A methionine on a short helix stands out at this binding site, next to a set of strands bearing hydrophobic side chains. The target is PTS sugar transporter subunit IIA from Salinivibrio, and the binder is a nanobody. All structures and outcomes here are computed, not measured.

Target sequence: MVVDIEHGKLIVTAHEVVIQLPAMKLSMQVQSDSLQIIADANVLVADAGDVRWSLPLSAQHIALISDMTGIQPQ

Starting nanobody: EVQLVESGGGLVQPGRSLTLSCAASGFTISDFAMGWYRQAPGKQRELVAAIVGGILIIADSVKGRFTISRDNAKNSIYLQMNSLRPEDTALYYCAATSYDTGEDYWGQGTQVTVSS

Numbering runs sequentially along each chain, not by an antibody scheme. The methionine is target M24, initially touched by binder A33, V52, T97 and Y99. Nearby, binder L56, I58 and D60 pair backbone to backbone with target S54, R52 and D50. Each trial makes a change to the baseline, the best design so far.

## Trial 1: I55L

Binder I55, in CDR2, rests against target I19 and L55. Upon the change to leucine, the complex is predicted to form far more readily, and I55L joins the baseline. Leucine keeps those contacts and also reaches target W53. Elsewhere, binder G54 gains a backbone hydrogen bond to target E6, while binder Y99 leaves target M24. Leucine is the same size as isoleucine but branches farther from the backbone, a shape that probably fits this hydrophobic patch better.

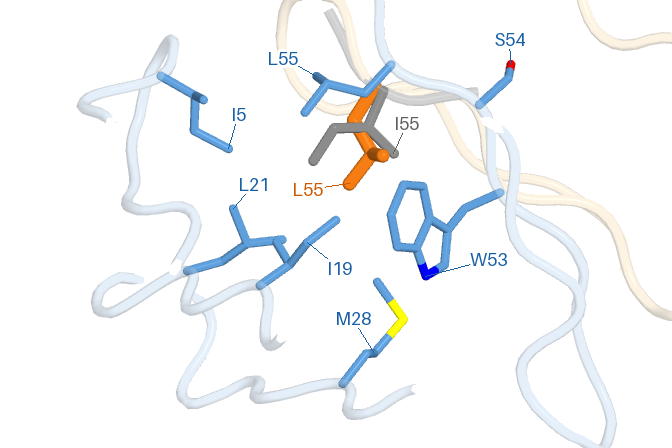
I55L, with the old side chain gray, the new one orange and target residues, including I19, W53 and L55, blue. Each close-up shows one of several predicted models, with close polar atoms joined by dashes; the discussion ignores those that don't recur across predictions.

## Trial 2: G54N

Binder G54, in CDR2, now hydrogen-bonds through its backbone to target E6. Introduce G54N and what you get is no real shift in predicted binding, so glycine stays. Asparagine touches target P56 and the E6 bond disappears, perhaps an even trade.

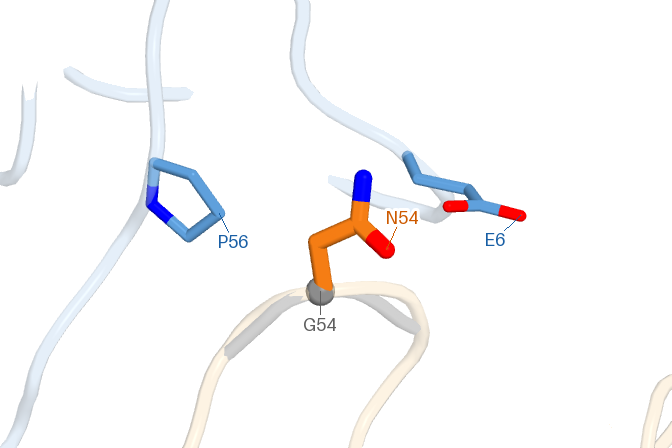
G54N beside target E6 and P56.

## Trial 3: I57W

Binder I57, in CDR2, lies against target M28 and V51. What is modeled here is I57W, and it appears to impair binding severely, so it is dropped. Tryptophan keeps M28 but loses V51. Among several shifts in the framework, binder D60 loses its backbone bond with target D50. The bulky ring may pry open that end of the pairing, at a cost that new contacts from binder L47 and K63 do not repay.

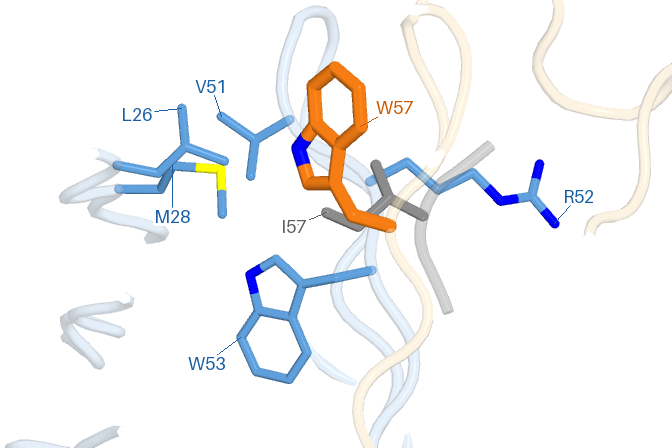
I57W among target L26, M28, V51, R52 and W53.

## Trial 4: L56V

Binder L56, in CDR2, shares a backbone hydrogen bond with target S54. Relative to the baseline, L56V hardly alters the predicted association, and leucine is retained. Valine makes the same bond, which suggests that the main chain does the work here.

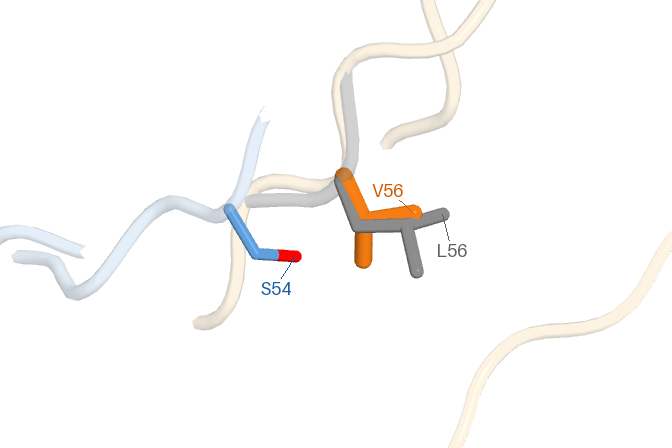
L56V opposite target S54.

## Trial 5: L56F

An aromatic ring now replaces the same leucine, the backbone partner of target S54. With L56F, the modeled complex forms about as readily, and the baseline stands. Phenylalanine preserves the bond and adds no contact, so its extra surface seems to go unused.

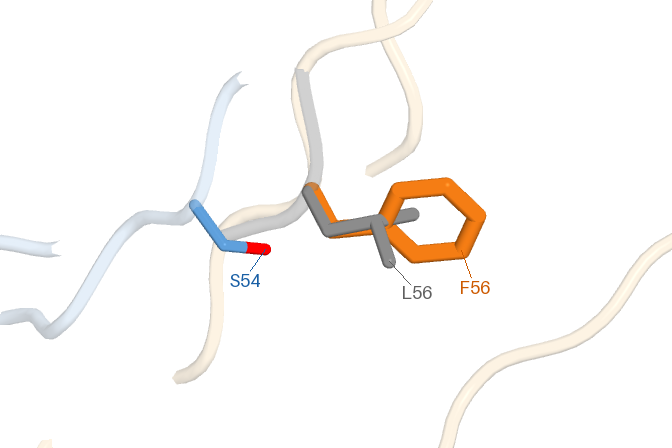
L56F opposite target S54.

## Trial 6: Y99N

Binder Y99, in CDR3, leans on target H7. Introduce Y99N and predicted binding stays about level, so the change is not kept. Asparagine still touches H7 and adds a hydrogen bond to it. Binder V52 trades target M24 for H7, and binder T97 reaches target A23. A new hydrogen bond may bring little because polar groups must give up bonds to water to make it.

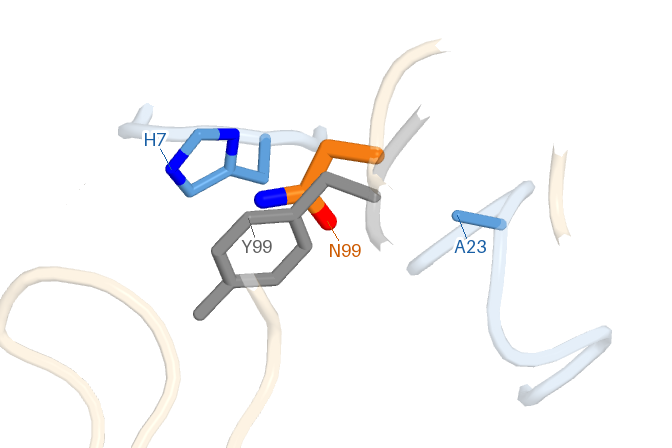
Y99N near target H7 and A23.

## Trial 7: G53R

Binder G53, in CDR2, only grazes target E6 and H7. The change modeled is G53R, and it appears to damage binding badly, so glycine remains. The variant cannot be placed reliably on the target, leaving no new contacts to interpret. Arginine may be too large for the space, or the loop may need a backbone shape that favors glycine.

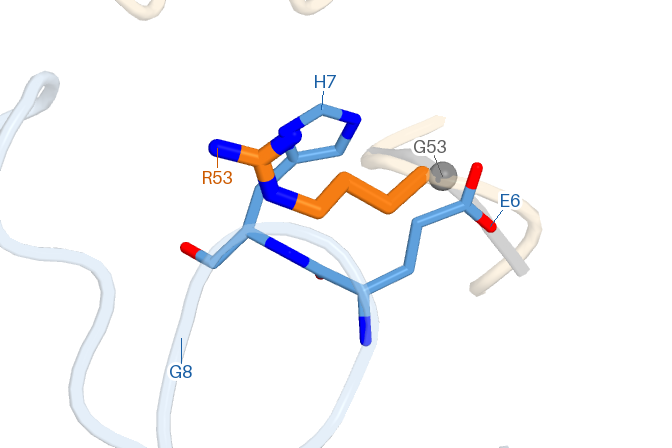
G53R laid onto the earlier design's pose, near target E6, H7 and G8.

## Trial 8: Y99F

This change removes the hydroxyl from binder Y99, which touches target H7. Compared with the baseline, Y99F leaves the computed association essentially unaltered and is not adopted. Phenylalanine maintains the H7 contact, so the hydroxyl looks dispensable.

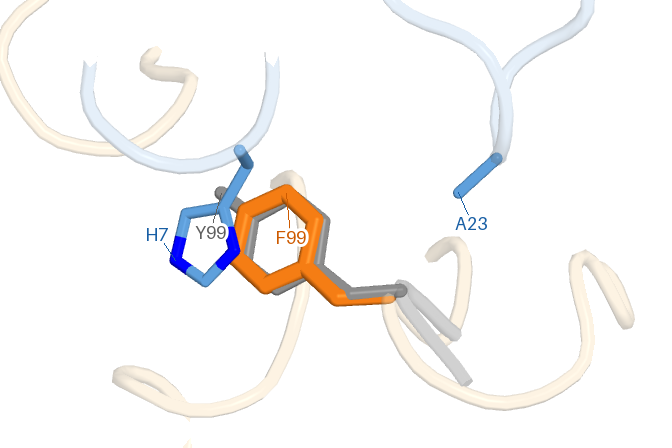
Y99F near target H7 and A23.

## Trial 9: L56Q

Polar glutamine replaces binder L56, whose backbone pairs with target S54. Upon L56Q, the complex is expected to form about as readily, and leucine stays. The backbone bond survives again. Smaller, aromatic and polar replacements all fare alike, probably because each offers the target the same main chain.

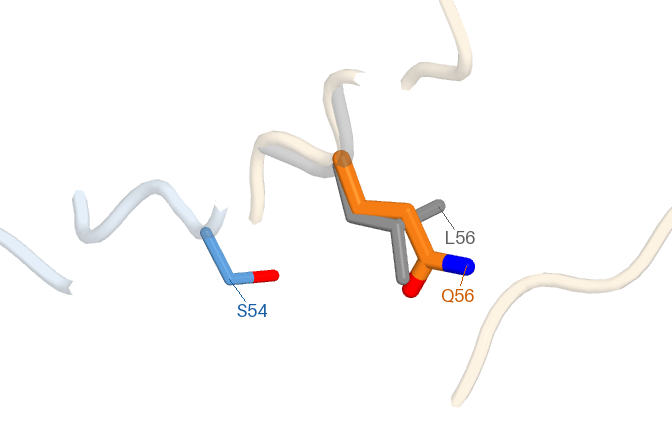
L56Q opposite target S54.

## Trial 10: I58P

Binder I58, in CDR2, both lies against target R52 and pairs with its backbone. Introduce I58P and you get a steep decline in predicted binding, so the change is discarded. No trustworthy arrangement of the complex emerges. Proline lacks an amide hydrogen and restricts the backbone, so it likely disrupts the strand pairing.

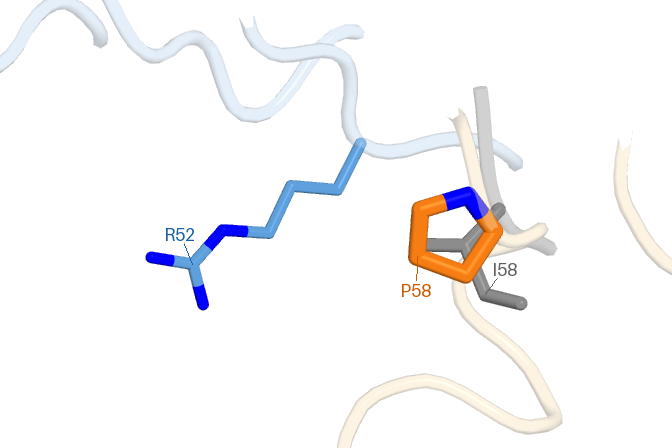
I58P laid onto the earlier design's pose, beside target R52.

## Trial 11: L55Y

Binder L55 nestles among the target's I19, W53 and L55. Modeled in this case is L55Y, which appears to impair binding greatly, and leucine keeps its place. The variant's position on the target is too uncertain to assign contacts. A plausible reading is that a patch suited to leucine cannot accommodate a longer, rigid ring with a polar tip.

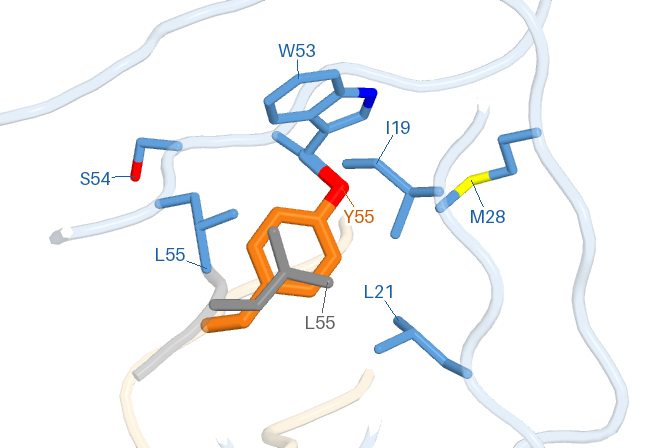
L55Y with target I19, L21, M28, W53 and L55.

## Trial 12: Y99S

Small, polar serine replaces the ring of binder Y99 next to target H7. Relative to the baseline, Y99S makes little difference to the predicted association, so tyrosine stays. Serine touches H7 and hydrogen-bonds to it, while binder V52 and K63 gain contacts with target H7 and R52, respectively. Every residue tried at position 99 reaches H7, and neither a ring nor a hydrogen bond seems to offer an advantage.

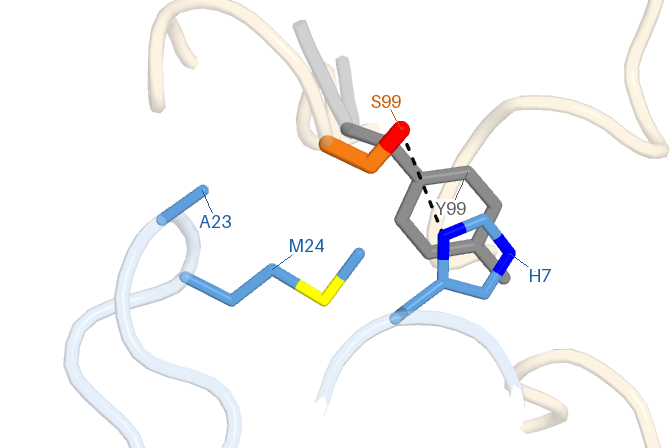
Y99S near target H7, A23 and M24.

## Trial 13: V52D

Binder V52, in CDR2, contacts target L21 and M24. Upon V52D, the complex is predicted to form more readily, and the change joins I55L in the baseline.

Aspartate keeps M24, loses L21 and makes no salt bridge, so its own contacts do not explain the gain. Around it, binder L47 and A50 now meet target M24, binder T97 moves from M24 to target A23, and binder I57 loses target M28. The benefit may come from this resettling around the methionine.

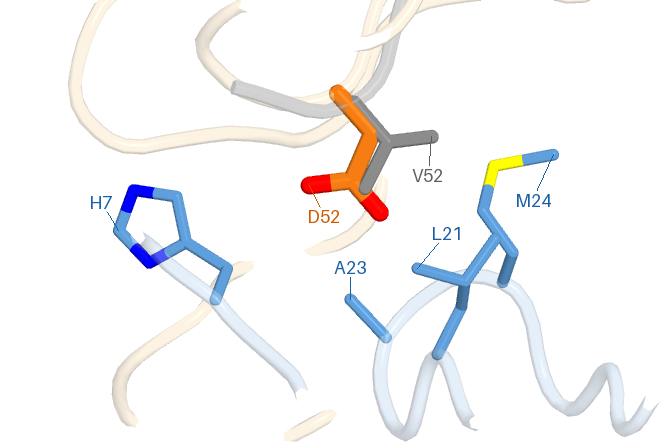
V52D among target H7, L21, A23 and M24.

## Trial 14: G54V

In the new baseline, the backbone of binder G54 still bonds to target E6. Introduce G54V and there is no appreciable shift in computed binding, so glycine is retained. Like asparagine, valine exchanges the E6 bond for contact with target P56. The trade appears even whether the side chain is polar or hydrophobic.

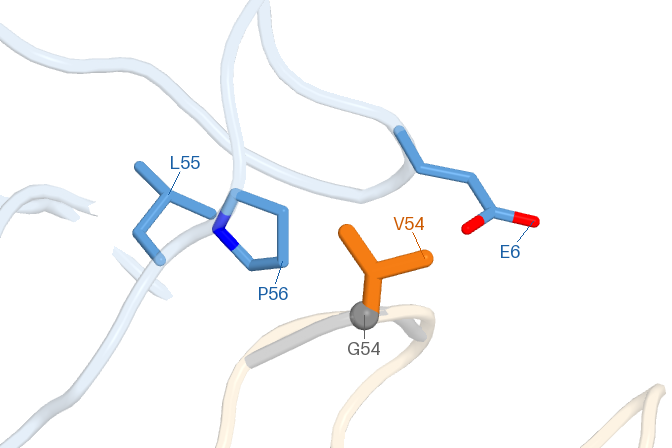
G54V beside target E6, L55 and P56.

## Trial 15: D104W

Binder D104, in CDR3, forms a salt bridge with target K25. What is modeled is D104W, and it appears to impair binding, so aspartate stays. Tryptophan gives up the salt bridge and touches target M24, while binder L47 and A50 lose their hold on that residue. The cost could come from the missing charge pair, the disturbed packing or both.

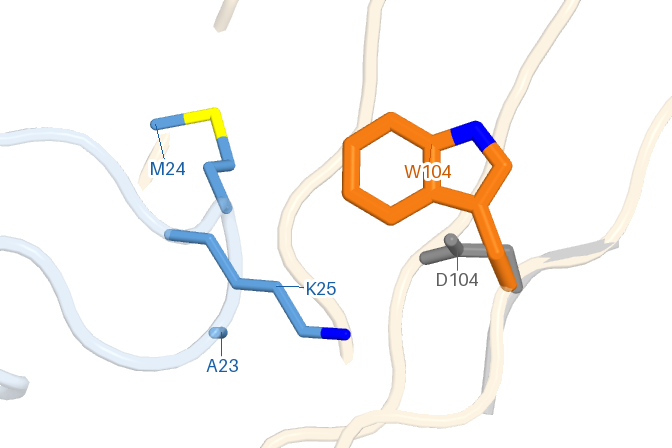
D104W near target A23, M24 and K25.

## Trial 16: A33M

Binder A33, in CDR1, sets its methyl group against target M24. Relative to the baseline, A33M sharply weakens the predicted association and is not kept. The new methionine touches target L21 and M24, and other contacts appear, including a hydrogen bond from binder D52 to target H7. However, binder L47, A50 and D52 all lose M24. The longer side chain probably takes up room that the target's methionine needs, a reminder that added contacts need not mean a better fit.

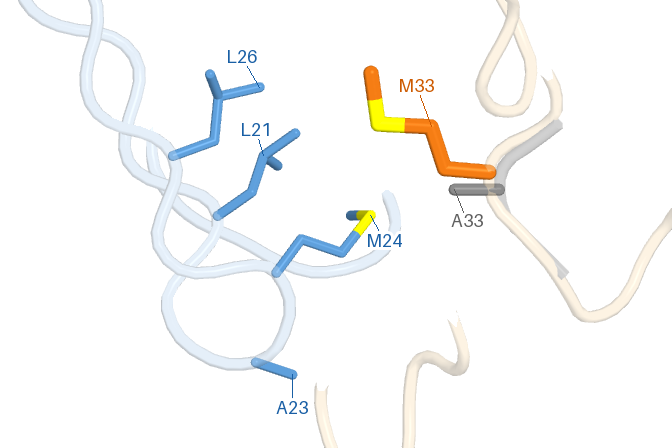
A33M among target L21, A23, M24 and L26.

The best design overall is I55L/V52D, which has a confidently modeled interface and is predicted to bind far better than the starting nanobody.

Final sequence: EVQLVESGGGLVQPGRSLTLSCAASGFTISDFAMGWYRQAPGKQRELVAAIDGGLLIIADSVKGRFTISRDNAKNSIYLQMNSLRPEDTALYYCAATSYDTGEDYWGQGTQVTVSS

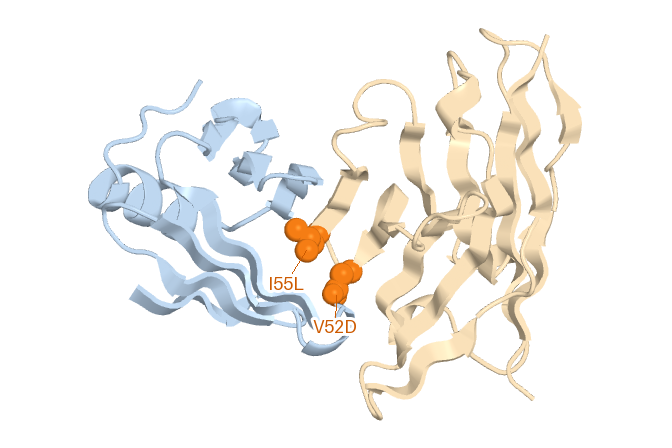
The whole final complex, with the target pale blue, the binder pale orange and the side chains changed by I55L/V52D as orange spheres.

Against this target, the predictions favor an interface carried largely by CDR2. Binder positions 56 and 58, with framework position 60, pair with the target's backbone, while aliphatic side chains at 55 and 57 meet its hydrophobic surface. Leucine is the best residue tried at 55, and isoleucine suits 57 and 58. Avoid tyrosine at 55, tryptophan at 57, proline at 58 and arginine in place of G53.

The predictions also favor leaving room for target M24 among binder A33, L47, A50 and D52. That means a small side chain at 33 and aspartate over valine at 52, with an acidic residue kept at 104 to meet target K25. Binder positions 54, 56 and 99 accept varied side chains, but none of those tried improves predicted binding.